The chemical problem at this site is how to cover greasy and charged surface with one small protein. The target is a helix-turn-helix transcriptional regulator from Kocuria palustris, possibly just one domain of it. Hydrophobic side chains lie between an acidic stretch and a pair of arginines, so a binder has to bury the former while giving the charges acceptable neighbours. All structures and binding effects here are computed, with none measured.

Target sequence: MTTQVFQTDCAVTPGSHLAEWIEDCRLSKASAAWVLDLEPQRLDDVISGAQPIDAALAARLETRTTIPQLSWLRLERTYLQELARLGLTRPVRAAQRPHHDSTQESAPEH

Starting binder, an 81-residue minibinder: GAERRVARLIRRRLEAAKANGFADIQADFAEFTREFFRIIAEERGGATPITDVEDLSDADFRLFMRANRRLDRLIRRARAQ

This is the structural model for those sequences.
């Protein structure tokens, strides 16, 4: 398979491991945010790779998951190294792309 | 190789957690991690001890993450029963 990252989730964001943990716990995103003491938007950004796992979050994750703090920090470093090697940058927040609708009045909206 | 030994480790740690009534999951994972590092050090020749995840190669770190997740999933299933 090609090594080029076309999707950040294919680049194994550090947050993808957090998303796996959430799924394994059978938690909704809202419940996971409560358990992790995170703003819901920050949880989404960490999962997508739009925001990093910093040292404070890594320490919190060690107490709330079974994954060590140093593992989270290594995942973050490896992700940044992969992005740099592939010539990519962090993704933008996935749900923010506007939709075009300008031809609508005499032509229907989609 | 290392993957077979790690699979055996996962089963042993699961049985130990069950035997202790899941009283201290954090301690179970600390012991899993310590034993994982011992296995890797032996499999890779053992010249330099492995004391944290930073000492692992990328391949061994990925194995650690998969194994850690597998143990976590098995413990969750066992606790739900």

The binder starts out using mostly helix 3 and the loop before it. Its E54 and D58 pair with target R77 and R74, while its R69 and R73 face target E20 and D24. In between, binder F61, F64 and M65 provide packing, and F29 reaches over from helix 2 to target T66. Each round mutates the parent, meaning the best design so far, and is judged against it.

Round 1 changes D to R at position 52 and R to P at position 76. This variant should bind far less tightly than the parent. Binder D52 rests on target L70 and R76 on target C25, and neither replacement keeps a steady contact. Binder D72 gains a hydrogen bond to target W21 and moves away from D24, evidently too little compensation. Proline lacks a backbone NH and may disrupt helix 3.

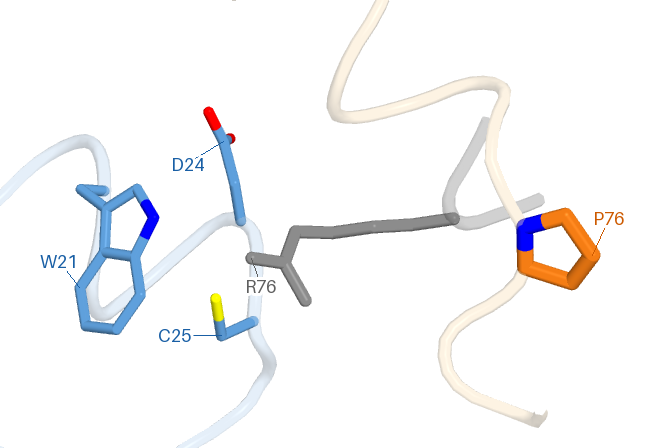
R to P at position 76 near target W21, D24 and C25, with the old side chain gray, the new one orange and target residues blue. In every panel, a dashed line is a polar contact in that particular model; a bond that most other predictions lack is treated as absent in the text.

Round 2 changes A to R at position 23 and D to H at position 72. Afterwards, the binder shows a predicted gain in affinity. Loop position 23 makes no steady target contact either way. In helix 3, D72 hydrogen bonds to target T66 but sits close to the like charge of target D24. Histidine gives up that bond, removes the repulsion and packs against target W21 and T66, while binder R76 gains hydrogen bonds to the backbone of target D24 and C25. Histidine is the likelier contributor, though it is not tested alone. Both mutations enter the parent.

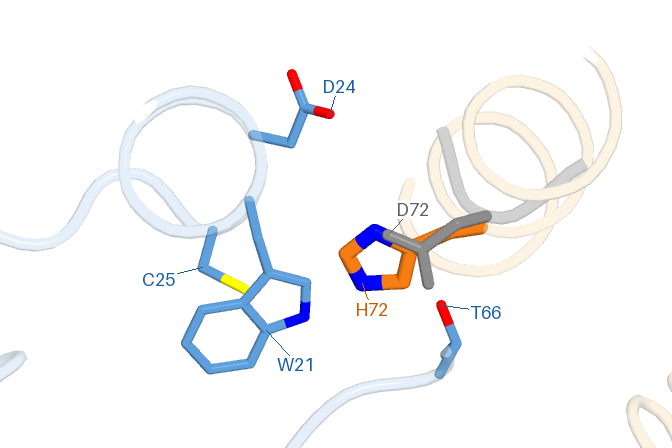
D to H at position 72, with target W21, D24, C25 and T66.

Round 3 changes F to Y at position 61 and R to Y at position 69. The modelled complex shows severely impaired binding, with no reliable placement of the binder. In the parent, F61 lies against target S71, R74 and L75, and R69 forms salt bridges with target E20 and D24. A hydroxyl may fit poorly at the first site, and tyrosine cannot supply the charge at the second.

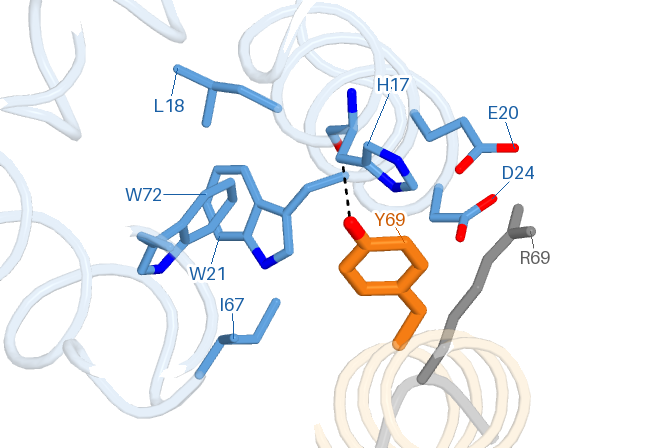
R to Y at position 69, with target residues including H17, E20, W21 and D24.

Round 4 changes F to I at position 29 and D to T at position 58. The complex is predicted to form much less readily, and its geometry is uncertain. The mutations remove the ring lying on target T66 and the carboxylate paired with target R74. Both new residues are also beta-branched, which helices tend to dislike.

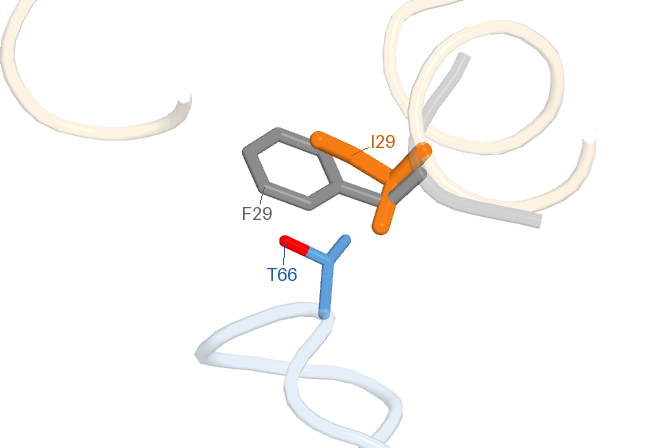
F to I at position 29, beside target T66.

Round 5 changes F to L at position 29, V to E at 53, E to Q at 54 and S to Y at 57. From what the model says, this set likely diminishes binding a great deal. L29 still meets target T66, and E53 adds contacts with target P68 and S71. However, Q54 trades the salt bridge to target R77 for hydrogen bonds, Y57 loses the backbone hydrogen bond to target R74, and binder N68 lets go of T66. The added contacts apparently cannot replace these polar anchors.

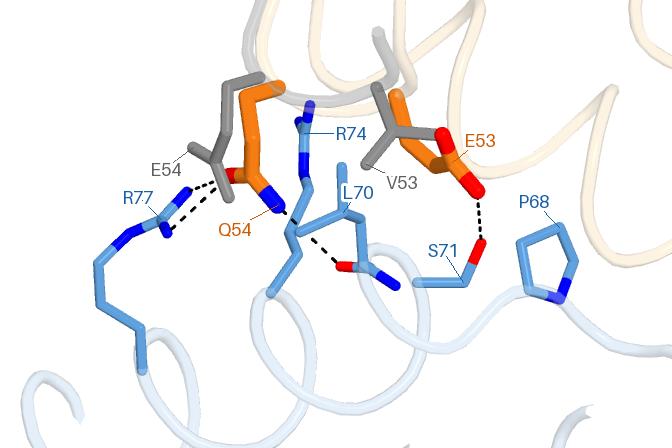
V to E at position 53 and E to Q at 54, with target P68, L70, S71, R74 and R77.

Round 6 changes T to I at position 33, D to W at 52, F to L at 61 and R to K at 73. The predicted consequence is greatly weakened binding, without a dependable pose. Leucine offers target S71, R74 and L75 less surface than phenylalanine, and lysine may not reproduce arginine's hold on target D24. Tryptophan also adds bulk beside target L70, so blame is hard to assign.

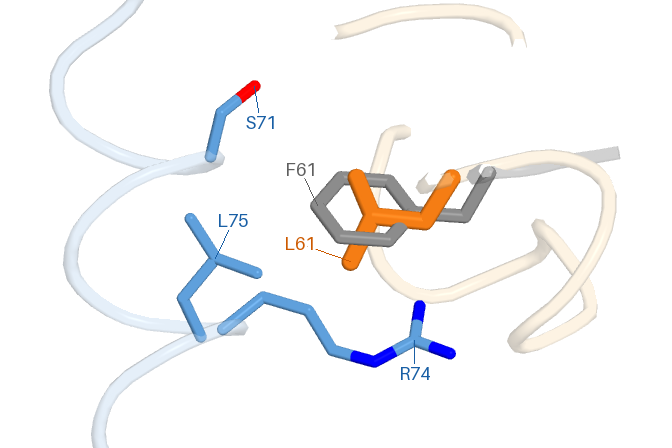
F to L at position 61, with target S71, R74 and L75.

Round 7 changes E to K at position 54, F to L at 64, R to Y at 69 and R to F at 73. The variant should bind much more weakly, and no convincing arrangement emerges. It puts a positive charge where the parent pairs with target R77, shrinks the side chain on target P68, and removes both arginines serving target E20 and D24. That plausibly spoils charge matching at both ends.

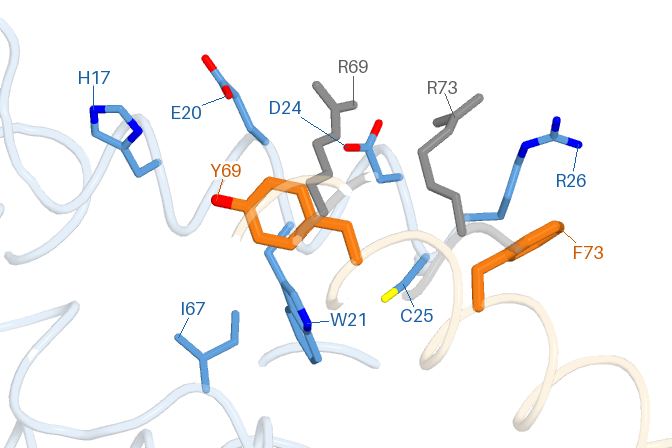
R to Y at position 69 and R to F at 73, with target residues including E20, W21, D24 and C25.

Round 8 changes E to Q at position 54, F to Y at both 61 and 64, and R to V at 73. A large loss in affinity is expected, and the binder cannot be placed with confidence. The side chains that form salt bridges with target R77 and D24 from positions 54 and 73 become neutral. Both packing rings also acquire hydroxyls, which are costly to bury without partners.

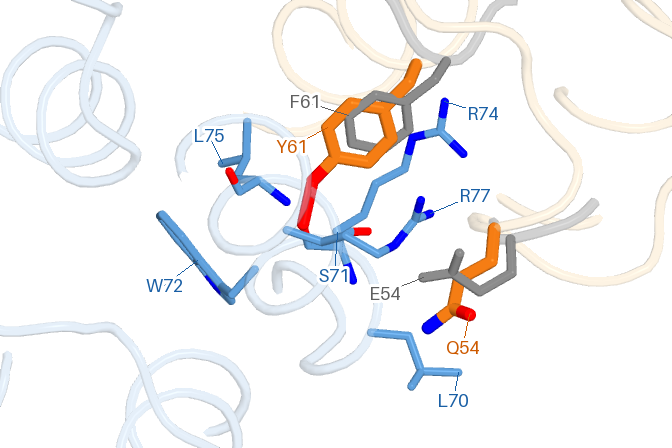
F to Y at position 61 and E to Q at 54, with target residues including S71, R74, L75 and R77.

Round 9 changes Q to R at position 26, F to M at 29, H to N at 72 and R to L at 76. The computed complex shows impaired binding. In helix 2, R26 drops glutamine's hydrogen bond to the backbone of target E62, while M29 stays on T66. N72 keeps target T66 but loses W21, and L76 touches target C25 without arginine's backbone bonds. Several small losses may be adding up.

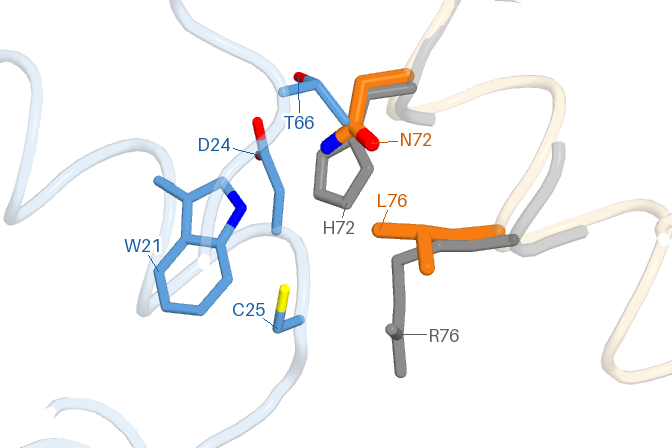
H to N at position 72 and R to L at 76, with target W21, D24, C25 and T66.

Round 10 changes F to I at position 29, L to V at 56, S to D at 57 and N to S at 68. The complex is expected to form far less readily, with no trustworthy pose. In the parent, the backbones of 56 and 57 hydrogen bond to target R74, so new side chains could matter by reshaping the loop. Serine may also be too short to replace N68 at target T66, where the F29 ring is gone too.

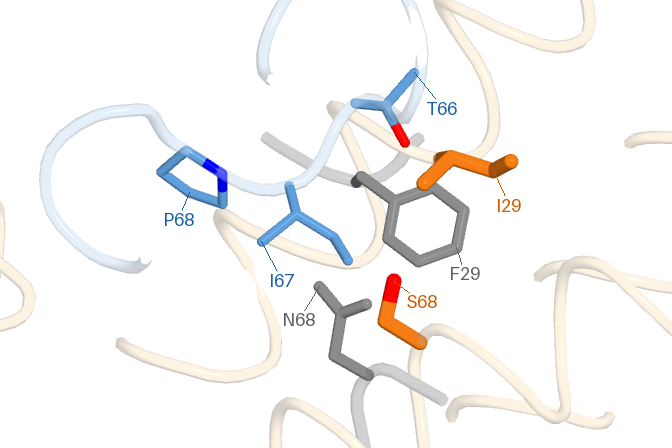
N to S at position 68 and F to I at 29, with target T66, I67 and P68.

Round 11 changes M to I at position 65 and R to L at 69. According to the model, the pair likely reduces binding sharply, and it leaves the pose unresolved. Flexible M65 fits against target H17 and I67, which branched isoleucine may struggle to match. Leucine at 69 cannot form salt bridges with target E20 and D24.

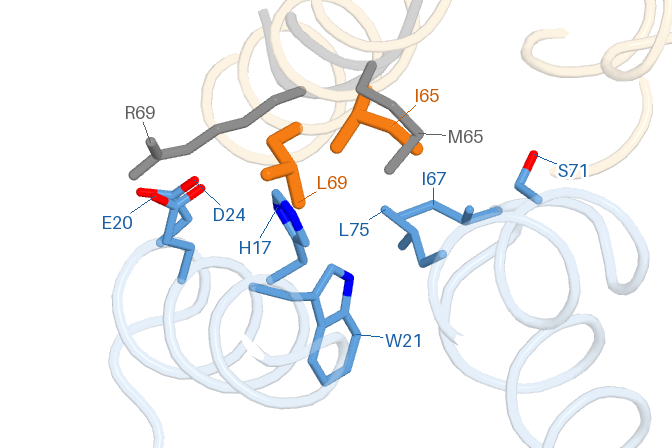
R to L at position 69 and M to I at 65, with target residues including H17, E20, D24 and I67.

Round 12 changes E to A at position 15, T to H at 33, D to S at 52 and R to L at 76. The computed consequence is strengthened binding. Position 15, in helix 1, has no steady target contact. H33 gives helix 2 new packing on target P68, which threonine does not provide, while S52 only grazes target L70. L76 gives up the backbone hydrogen bonds and lies against target D24 and C25. The new ring on proline is an attractive explanation, but it is not isolated, and L76 also appears in the round 9 loss. All four mutations join the parent.

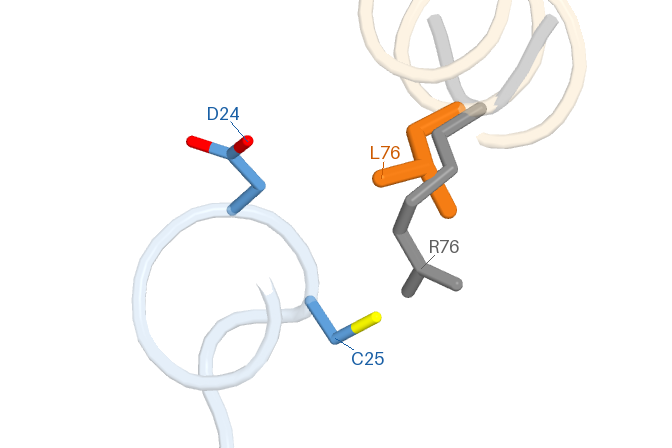
R to L at position 76, with target D24 and C25.

Round 13 changes Q to Y at position 26, E to D at 54, F to I at 61 and R to E at 69. This variant should bind far less tightly than the new parent. Y26 keeps the backbone hydrogen bond, now to target T63, and adds packing, while D54 retains the salt bridge to target R77. But I61 loses target S71, and E69 exchanges its salt bridges for a hydrogen bond to target H17. An acid beside target E20 and D24 is the main suspect.

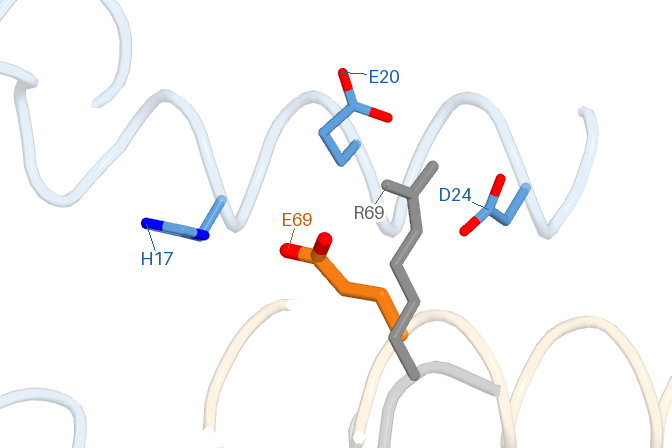
R to E at position 69, with target H17, E20 and D24.

Round 14 changes Q to W at position 26, F to L at 29, E to I at 54 and F to Q at 64. The binder then shows a steep predicted drop in affinity. W26 packs on target R64 and T66 but loses the bond to T63, and L29 stays on T66. I54 cannot pair with target R77, and Q64 leaves target P68. Polar and greasy side chains seem to land where the opposite kind is wanted.

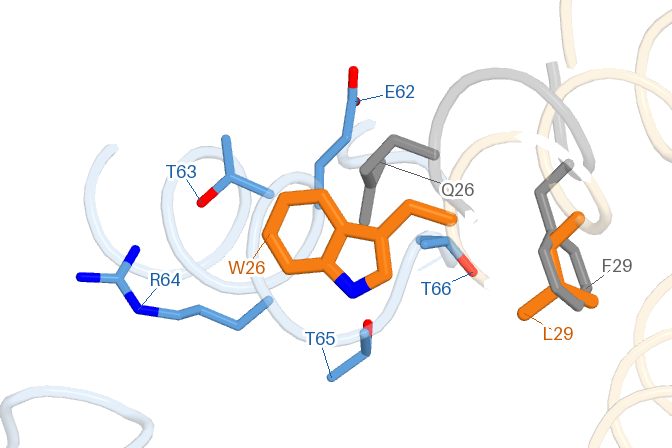
Q to W at position 26 and F to L at 29, along target E62 through T66.

Round 15 changes R to K at position 69 and L to Q at 76. Binding is impaired in the modelled complex. Lysine keeps the salt bridge to target E20 and adds a hydrogen bond to H17, but misses D24. Arginine's broad guanidinium group seems better at spanning both acids. Q76 also loses target C25, and binder Q26 releases target T63, so lysine may not be solely responsible.

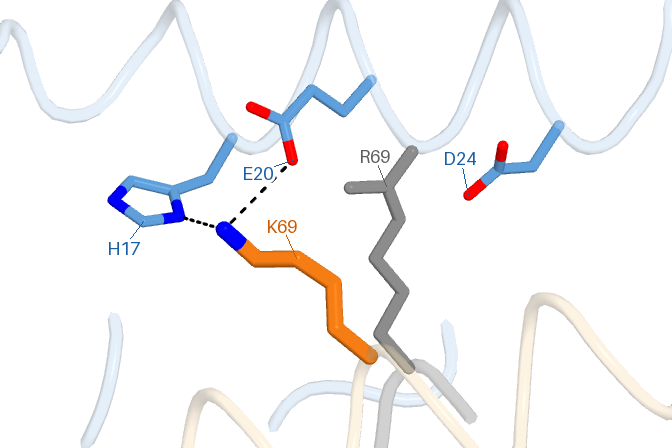
R to K at position 69, with target H17, E20 and D24.

Round 16 changes S to W at position 52, E to M at 54, L to Y at 56 and R to K at 69. The complex is computed to form much less readily. W52 packs on target L70, and Y56 keeps the backbone bond to target R74. M54 lies on R74 but forfeits the R77 salt bridge, and K69 again misses target D24. Losing a charge pair at each end probably outweighs the added packing.

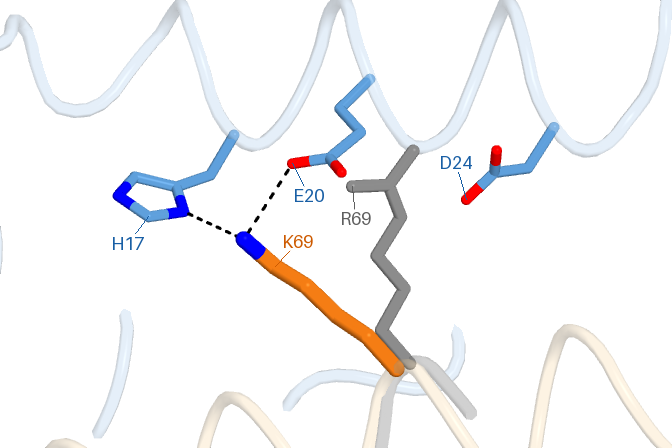
R to K at position 69, shown with target H17, E20 and D24.

Round 17 changes M to F at position 65 and R to S at 69. The model suggests that this greatly diminishes binding. F65 extends its packing from target H17 and I67 to W72 and L75, but S69 makes only glancing contacts and no salt bridges. Binder R73 also loses its salt bridge to target D24, and binder H72 leaves W21. Any benefit from the larger ring may be hidden by these losses.

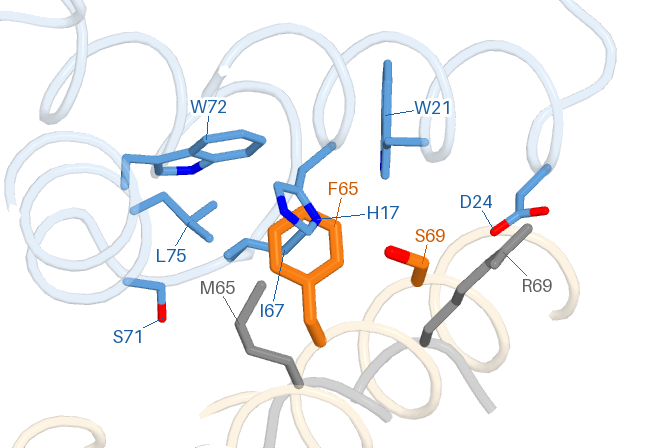
M to F at position 65 and R to S at 69, with target residues including H17, D24, I67, W72 and L75.

Round 18 changes V to R at position 53 and F to L at 61. The expected consequence is much weaker binding, with no credible pose. The parent's V53 packs on target L70 and S71, and its backbone bonds to R74. Arginine would bring bulk and like charge near target R74, while leucine removes the neighbouring ring.

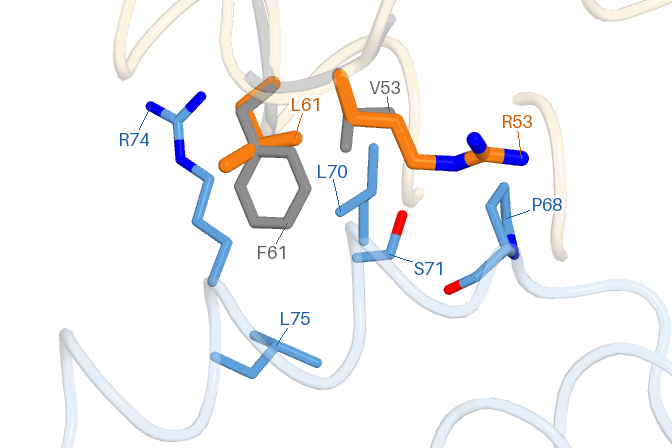
V to R at position 53 and F to L at 61, with the variant laid onto the earlier design's pose beside target P68, L70, S71, R74 and L75.

The best design overall is the round 12 parent, which is predicted to bind far better than the start, with a confidently modelled interface. It carries E to A at position 15, A to R at 23, T to H at 33, D to S at 52, D to H at 72 and R to L at 76.

Final sequence: GAERRVARLIRRRLAAAKANGFRDIQADFAEFHREFFRIIAEERGGATPITSVEDLSDADFRLFMRANRRLHRLILRARAQ

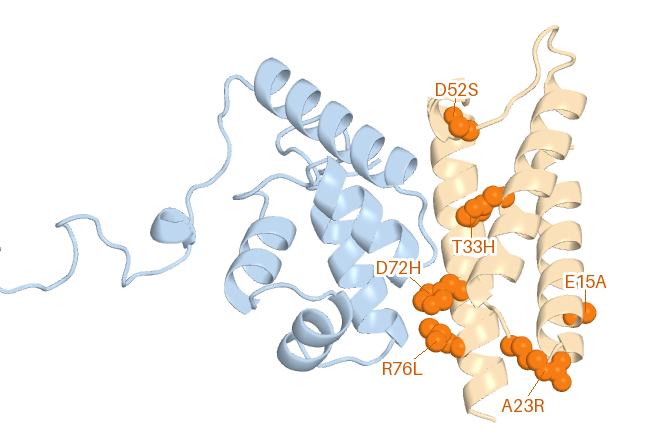
The whole final complex, with the target pale blue, the binder pale orange and side chains that differ from the start as orange spheres.

So what does this target want? Since mutations always come in groups, the preferences are inferences. The predictions favor matched charges at both ends: binder R69 and R73 against target E20 and D24, and acids at binder 54 and 58 against target R77 and R74. They also favor a loop whose backbone at 53, 56 and 57 can hydrogen bond to R74.

Between those ends, they favor binder F61 on target S71, R74 and L75, M65 on H17 and I67, F64 and H33 on P68, and F29 on T66. Binder Q26 and N68 supply hydrogen bonds to the target backbone, while H72 covers target W21 and L76 meets D24 and C25. The predictions argue against acids near target D24, proline in helix 3, and trading salt bridges for bulk. Be especially wary of replacing binder F61 or R69, since every variant that does so, even conservatively, is predicted to bind worse.